The target is an archaeal PAS domain S-box protein, and the sequence here may cover just one domain of it. The site is a largely hydrophobic face of beta strands, bordered by polar and aromatic residues from loops and a helix.

Target sequence: MIFLYTICIHFEKRLIVMVETNLLWMKKSYFDDTIDGELHAAIDMDSYKSNMERKLKESEKWQAAIINNIGDAVIAIDEKGFIKLINPFAEALTGWSKVDAVGKPLKEIFNIINEKTGEIAEDPVIKVIREGTFFGLSEQTTLVNRNGANIPVDIIGLPVLDDENNIMGITLVFYDIVERNKMERAIFCK

The starting binder is a helical miniprotein of 64 residues: SNWERYINAYLGAIQYFKEAGLTKFFRGTVKQAIDFAEEVVPEADPETRKEFEEIIKELRKELQ

Here is the predicted structure of the unmutated complex.
């Protein structure tokens, strides 16, 4: 745990560490044998850090991927539209705590409108069932949070399939477009 | 590109489901991420193809 975590004040280094931690959690790469030799992995911390830094220098695309993944809100729902999981970023954007949101219908906490038409936006559950994975509902999709604040969002809908390829759930990944653009300008646009 | 944004959304969700212990959501999302990445590979430029092939390899290990 400590071995894979780097306390970094510099914004770019913190972003790099976050993406490397995410990818390493899913990859059996550099430390695939750490389960058998956690003490050995701890001893090799300088070698691990040096390898991570080299990989990041080899691909500027990894830096862009890091920036695009930060602050994404995640809601997982079952096939009937009831919330099973809400992450801290989704709590912040919706204004609903995990304790209050889990078990509720998505439509109770995830109120989206199309600001161009003023109408309720298409139900992302229906859209995933109809089209599978989708990327964006419309140009001007806005989340109305629990406090009545309007937050322009981009939404990605992902089906979750069971072993028989039936939809057992839907994952919504969304982010505040305004805050995402401010972060990108602060980091890459100079 | 749109492909990078999409695969990054899958990877972010996968990480969160694994950390939260939501095994069925984790495994289902890994499977879907592999299917998506495999559809991108034949359409992608050589650099993107190489990256996605590596991602597929690592994701398949997670299902074992």
């Amino acid at each position: 745990m400590i071995f894979l975590y780097t306390i970094c004040i510099h914004f770019e280094k913190r972003l790099i560490v976050m993406v490397e931690t995410n990818l390493l959690w899913m990859k059996k790469s550099y430390f695939d044998d750490t389960i058998d030799g956690e003490l050995h992995a701890a001893i090799d911390m300088d070698s691990y850090k040096s390898n991570m830094e080299r990989k990041l220098k080899e691909s500027e695309k990894w830096q862009a991927a890091i920036i695009n993944n930060i602050g994404d809100a995640v809601i997982a729902i079952d096939e009937k539209g009831f919330i099973k999981l809400i992450n801290p970023f989704a709590e912040a954007l919706t204004g609903w705590s995990k304790v209050d949101a889990v078990g509720k219908p998505l439509k109770e906490i995830f109120n989206i409108i199309n600001e161009k038409t003023g109408e309720i936006a298409e139900d992302p559950v229906i859209k995933v069932i109809r089209e599978g994975t989708f990327f964006g509902l419309s140009e001007q999709t806005t989340l109305v949070n629990r406090n009545g604040a309007n937050i322009p969002v981009d939404i990605i809908g992902l089906p979750v399939l069971d072993d028989e390829n039936n939809i057992m759930g839907i994952t919504l990944v969304f982010y505040d477009i305004v805050e995402r653009n401010k972060m990108e300008r602060a980091i890459f646009c100079k | 590109s749109n492909w990078e944004r999409y695969i990054n959304a899958y990877l972010g969700a996968i990480q969160y489901f694994k950390e939260a212990g939501l095994t069925k959501f984790f495994r289902g999302t890994v499977k879907q991420a592999i299917d998506f990445a495999e559809e991108v590979v034949p359409e992608a430029d050589p650099e993107t193809r190489k990256e996605f092939e590596e991602i597929i390899k690592e994701l398949r290990k997670e299902l074992q």

Every structure and outcome below is computed, and none rests on a measured affinity. Each mutant carries one change in the binder and is compared with the template, meaning the best design so far.

At the start, the binder's first helix lays Ala9, Tyr10 and Phe17 on the target's strands, with Arg5, Tyr6 and Tyr16 at the margins. Its second helix contributes Phe25 and Gln32.

The first mutant changes glycine 28 to methionine in the second helix, where the glycine just grazes the target's Val160 and Leu161. Its affinity is estimated to be lower than the template's. No reliable bound arrangement emerges, possibly because a long side chain cannot fit where the helix runs so close to the strand.

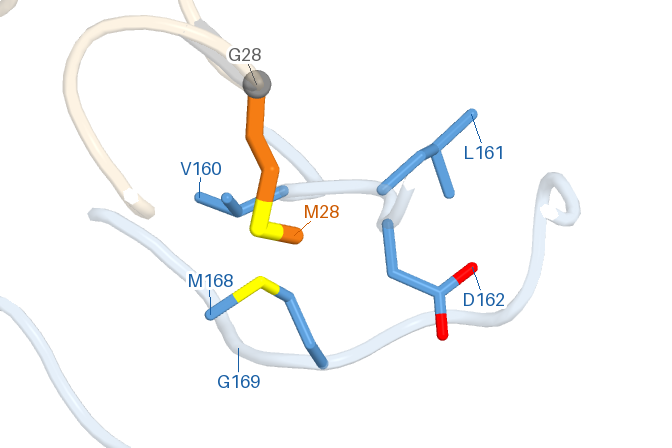
Glycine 28 (old, gray) to methionine (new, orange), overlaid on the template's pose near the target's Val160, Leu161 and Met168 (blue). In every panel, a dashed line is a polar contact in that particular model; the discussion ignores those that don't recur across predictions.

Glutamate 62 to isoleucine alters a third-helix residue with no lasting target contact. In the prediction, binding probably stays as it is. The binder shifts, but isoleucine finds no steady partner either, so its greasier surface presumably goes unused.

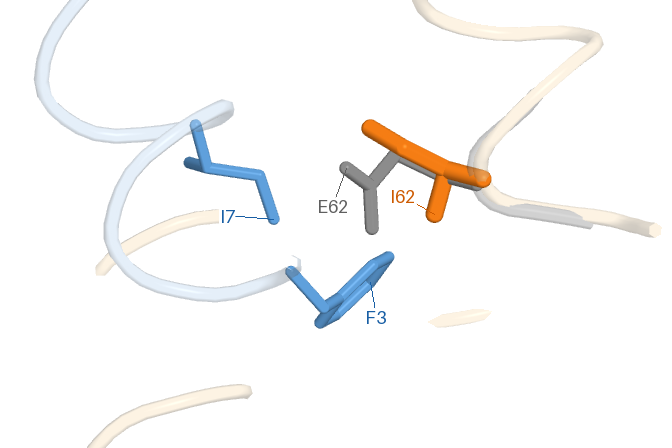
Glutamate 62 to isoleucine, with the old binder overlaid on the new pose and the target's Phe3 and Ile7 drawn.

Phenylalanine 17 to tyrosine adds a hydroxyl to a first-helix ring that rests on the target's Ala76, Leu85 and Thr171. This change seems to hurt predicted binding. The mutant has no dependable docked position. A hydroxyl needs both room and a hydrogen-bond partner, and this mostly nonpolar patch may offer neither.

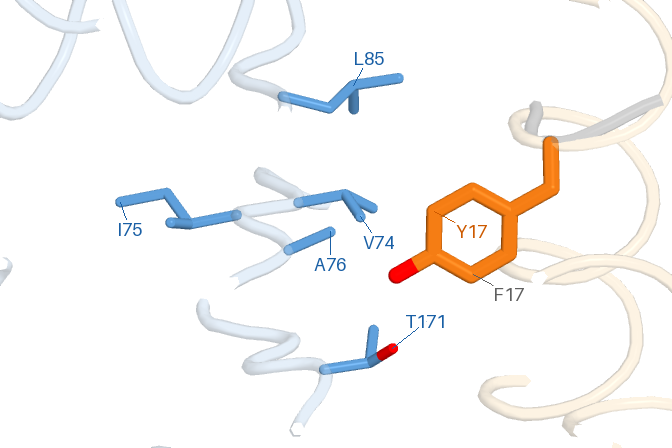
Phenylalanine 17 to tyrosine, overlaid on the template's pose by the target's Ala76, Leu85 and Thr171.

Further along that helix, alanine 20 to isoleucine replaces a methyl group that brushes the target's Leu85. The complex is predicted to hold less tightly than with the template, and its geometry becomes uncertain. Isoleucine may be too bulky here, and its branching also suits a helix less well.

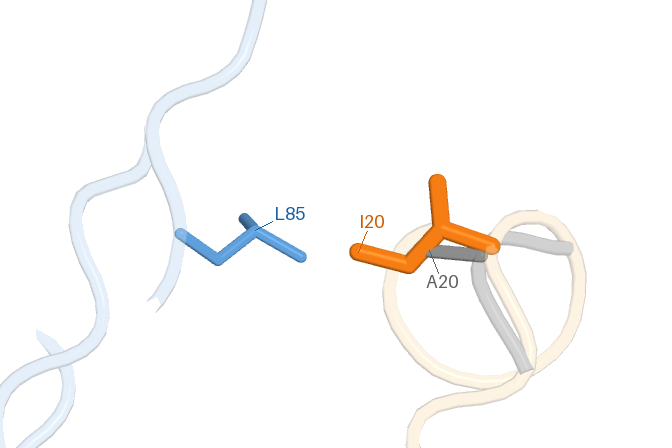
Alanine 20 to isoleucine, overlaid on the template's pose beside the target's Leu85.

Tyrosine 16 to arginine swaps out a first-helix ring lying against the target's Asn87. The estimated affinity falls below the template's. With no convincing placement to inspect, one can only guess that a long, positive side chain suits this edge of the site poorly.

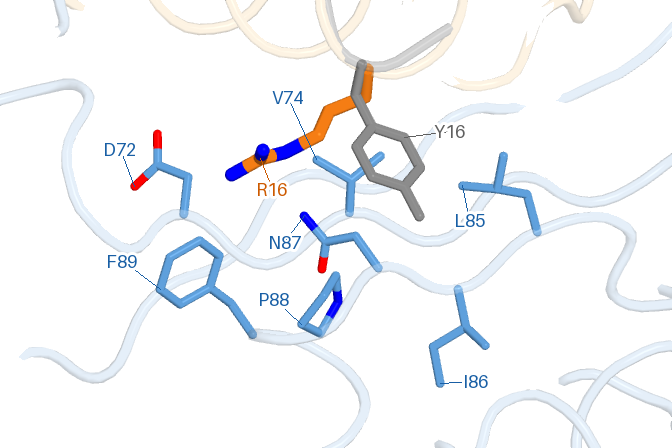
Tyrosine 16 to arginine, overlaid on the template's pose near the target's Val74, Leu85 and Asn87.

Glycine 28 to alanine returns to the spot that skims the target's Val160 and Leu161. Predicted binding improves greatly, and this mutant becomes the template. Alanine lightly touches those two residues and Met168. As the binder repositions, its Leu22 meets the target's Lys84, and its Gln32 hydrogen-bonds to the Leu161 backbone. Gln32 also stops packing on Pro159, and the binder's Tyr10 loses a hydrogen bond to Thr133. A methyl probably fills a gap too small for methionine, while steadying the helix better than glycine does.

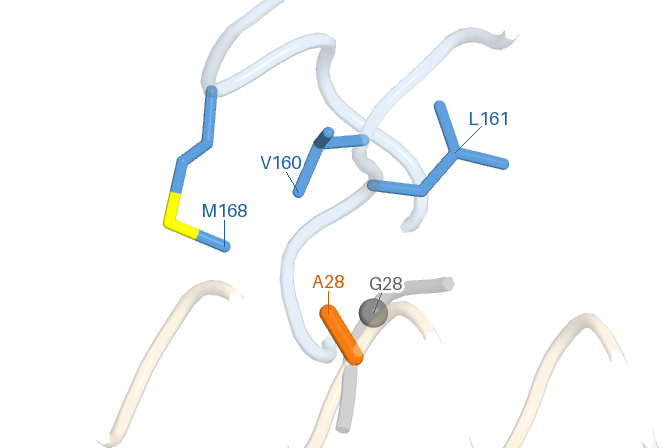
Glycine 28 to alanine, with the target's Val160, Leu161 and Met168.

Glutamate 51 to lysine reverses a third-helix charge that sits against the target's His10, outside the main site. The change appears to harm modelled binding. Lysine keeps no steady contact, and the binder moves. Losing the histidine contact might matter, but so peripheral an interaction is a weak explanation.

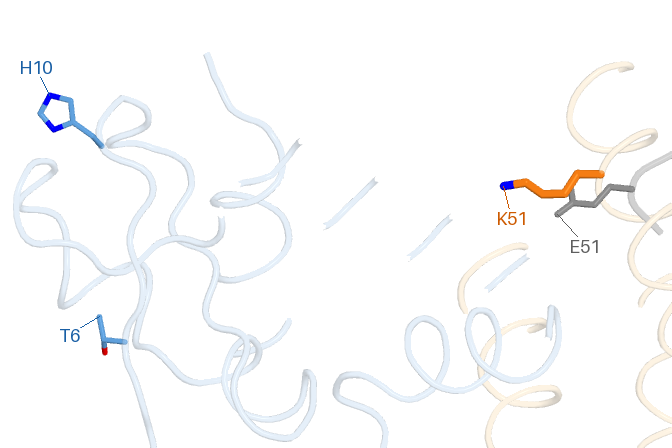
Glutamate 51 to lysine, with the target's Thr6 and His10.

Glycine 12 to serine adds a side chain at a first-helix position with no consistent target contact. The complex is expected to be tighter than with the template, so the serine is carried forward. In a shifted pose, it packs against the target's Asp72 and hydrogen-bonds to it. A short hydroxyl side chain seems well matched to this polar rim.

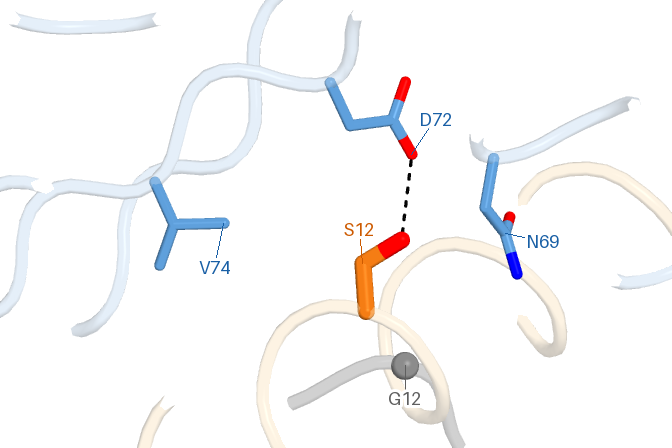
Glycine 12 to serine, with the target's Asn69, Asp72 and Val74.

Phenylalanine 25 to tryptophan enlarges a second-helix ring nestled among the target's Ala76, Lys84, Val160, Met168 and Gly169. The affinity is estimated to be close to the template's, and phenylalanine stays. The binder adjusts and tryptophan touches the same residues, suggesting that the pocket accepts a larger ring but has nothing more to offer it.

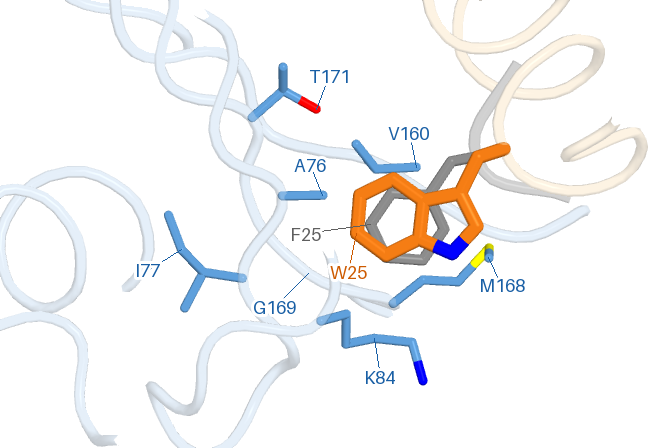
Phenylalanine 25 to tryptophan, among the target's Ala76, Lys84, Val160, Met168 and Gly169.

Tyrosine 16 to glutamate replaces a ring that now lies on the target's Val74, Leu85 and Asn87. Binding probably improves, going by the prediction, and this mutant is the new template. The pose shifts, and glutamate keeps that packing while adding a hydrogen bond to Asn87. Its carbon stem can apparently stand in for the ring while its carboxylate accepts a bond from the asparagine amide, something arginine's side chain cannot do.

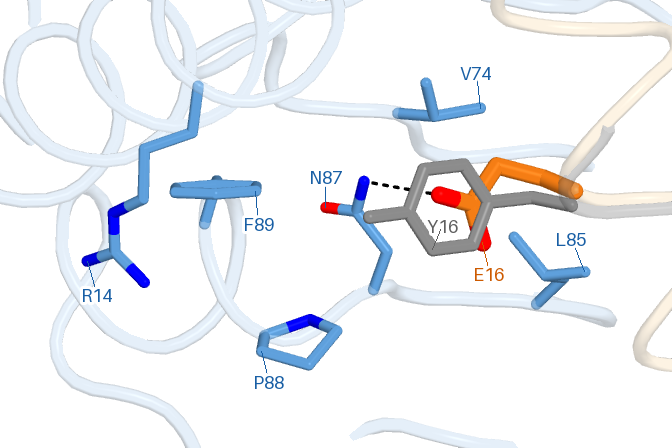
Tyrosine 16 to glutamate, with the target's Val74, Leu85 and Asn87.

Tyrosine 6 to histidine shrinks a first-helix ring that touches the target's Thr133, Phe134, Phe135 and Ile156 and hydrogen-bonds to the Phe135 backbone. The change seems not to matter for predicted binding and is not kept. Histidine touches only Thr133 and Phe135, without the backbone bond. The binder's Tyr10 also loses its bond to Thr133, which had re-formed in the template. Partial coverage of this loop appears to be enough.

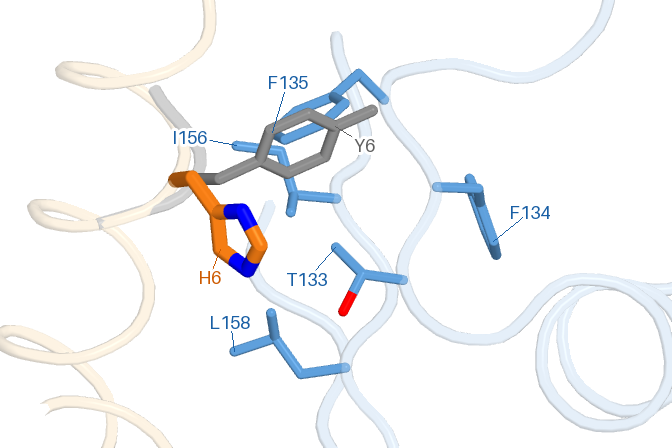
Tyrosine 6 to histidine, with the target's Thr133, Phe134, Phe135 and Ile156.

Tyrosine 6 to methionine puts a flexible chain in place of that same ring on the target's Thr133 to Phe135 loop. The modelled complex holds about as tightly as before, so tyrosine remains. Methionine packs on Thr133, Phe135, Ile156 and Leu158, and both hydrogen bonds again disappear. The contacts shared by all three side chains, with Thr133 and Phe135, may be the useful ones.

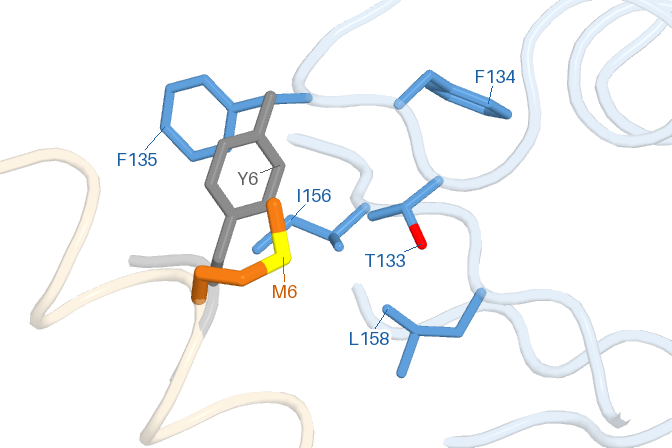
Tyrosine 6 to methionine, with the target's Thr133, Phe135, Ile156 and Leu158.

Phenylalanine 17 to aspartate trades the ring on the target's Ala76, Leu85 and Thr171 for a short acid. The estimated affinity is far below the template's, and no trustworthy complex is predicted. Aspartate would leave the patch unfilled and bury a charge. Together with the tyrosine result, this points to a need for a nonpolar side chain.

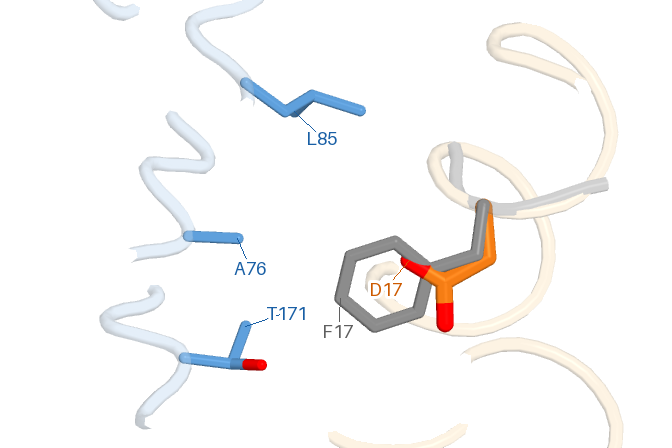
Phenylalanine 17 to aspartate, overlaid on the template's pose by the target's Ala76, Leu85 and Thr171.

Tyrosine 10 to glutamate removes a first-helix ring that packs on the target's Leu158 and hydrogen-bonds to Thr133. Predicted binding deteriorates sharply. Glutamate makes no lasting contact and the binder shifts: its Glu16 leaves the target's Leu85, its Phe25 leaves Met168, and its Gln32 loses the Leu161 backbone bond. Since other mutants shed the Thr133 bond without a penalty, the likelier cause is putting a charge where a ring covered Leu158.

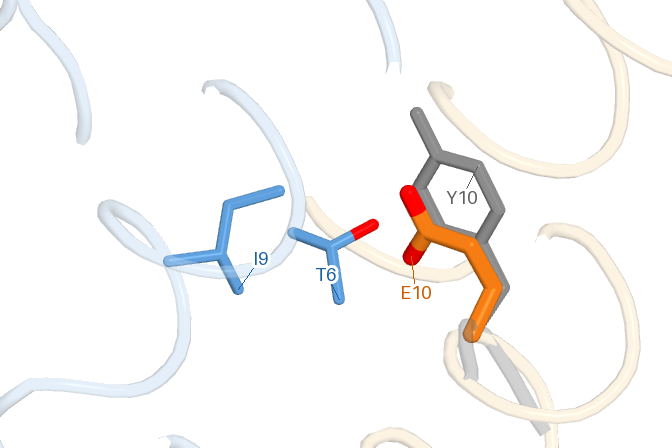
Tyrosine 10 to glutamate, with the old binder overlaid on the new pose and the target's Thr6 and Ile9 drawn.

Alanine 28 to aspartate replaces the methyl that lightly meets the target's Val160, Leu161 and Met168. This seems to hurt computed binding. Aspartate packs on Val160 and Leu161 but lies close to the target's Asp163, and the binder's Tyr10 loses its Thr133 bond. Charge repulsion in a cramped, greasy spot is a plausible cause.

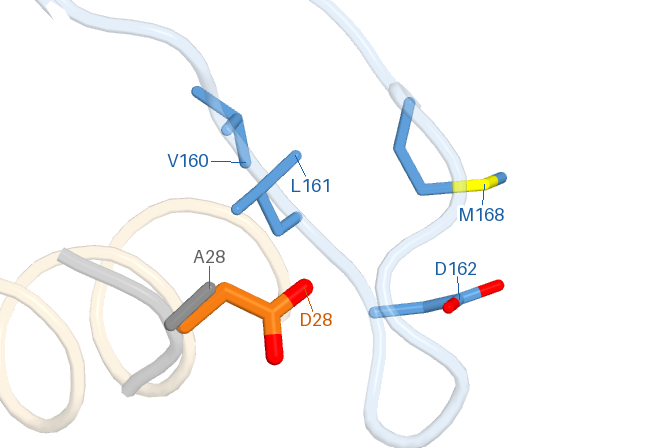
Alanine 28 to aspartate, with the target's Val160, Leu161, Asp162 and Met168.

Arginine 5 to methionine neutralizes a first-helix residue that leans on the target's Phe135 and forms a salt bridge with Asp154. The complex is predicted to be about as tight as with the template, which is retained. Methionine keeps the Phe135 packing alone. The salt bridge may be worth little because water competes for charges at an interface's edge.

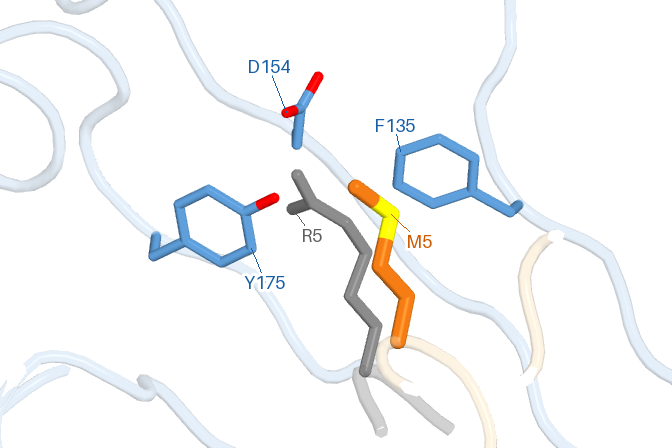
Arginine 5 to methionine, with the target's Phe135, Asp154 and Tyr175.

Asparagine 8 to aspartate charges a first-helix residue in glancing contact with the target's Asn68, Asn69 and Asp72. Its affinity is estimated to be near the template's, and the change is not adopted. After a shift in pose, aspartate only brushes Asp72, probably too loosely for the like charges to matter.

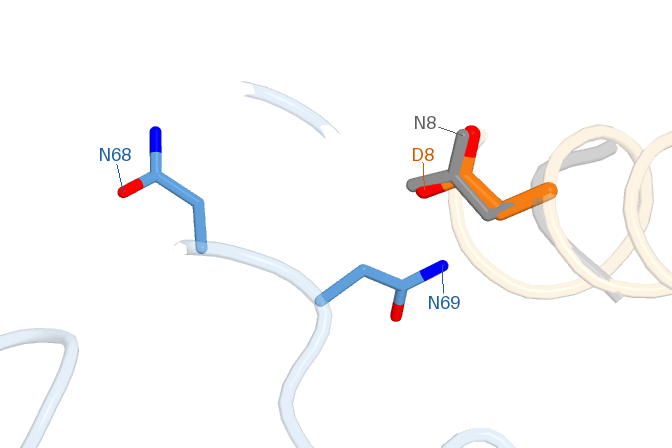
Asparagine 8 to aspartate, with the target's Asn68 and Asn69.

Phenylalanine 25 to leucine puts a smaller side chain into the pocket formed by the target's Ala76, Lys84, Val160, Met168 and Gly169. In the prediction, binding probably weakens. The binder moves, and leucine reaches only Lys84 and Val160. Since tryptophan is tolerated, the pocket seems to need the reach of an aromatic ring.

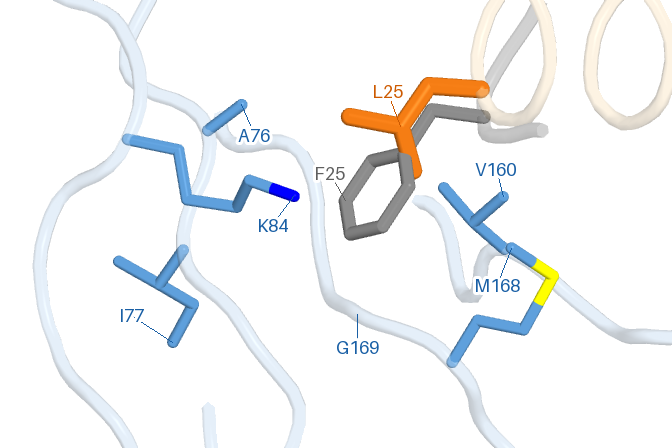
Phenylalanine 25 to leucine, among the target's Ala76, Lys84, Val160, Met168 and Gly169.

The best design overall combines glycine 28 to alanine, glycine 12 to serine and tyrosine 16 to glutamate. It has a confidently modelled interface and is predicted to bind far better than the starting design.

Its sequence is: SNWERYINAYLSAIQEFKEAGLTKFFRATVKQAIDFAEEVVPEADPETRKEFEEIIKELRKELQ

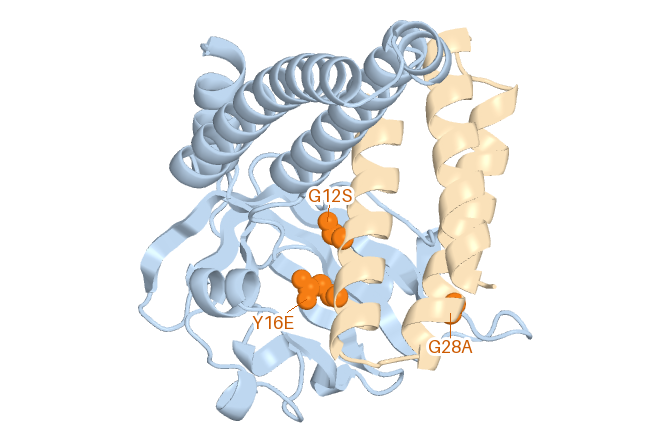
The whole final complex, with the target pale blue, the binder pale orange and the side chains that differ from the start as orange spheres.

For this target, the predictions favor an aromatic core on the strands: the binder's Tyr10 over Leu158, its Phe17 on Ala76, Leu85 and Thr171, and phenylalanine or tryptophan at 25 against Val160, Met168 and Gly169. Where the helices pass close to the target, at binder positions 20 and 28, they favor alanine.

At the rim, they favor hydrogen-bonding side chains, with the binder's Ser12 reaching Asn69 and Asp72 and its Glu16 reaching Asn87. The binder's Ala9 also packs on Ile156 and Val173, its Leu22 on Leu85, its Lys31 pairs with Asp163, and its Gln32 bonds to the Pro159 and Leu161 backbone, though no mutant tests these four. Binder positions 5, 6, 8 and 62 tolerate the changes tried.

The predictions argue against acids at binder positions 10, 17 and 28, a hydroxyl on the ring at 17, bulk at 20 or 28, a smaller side chain at 25, and positive charge at 16 or 51.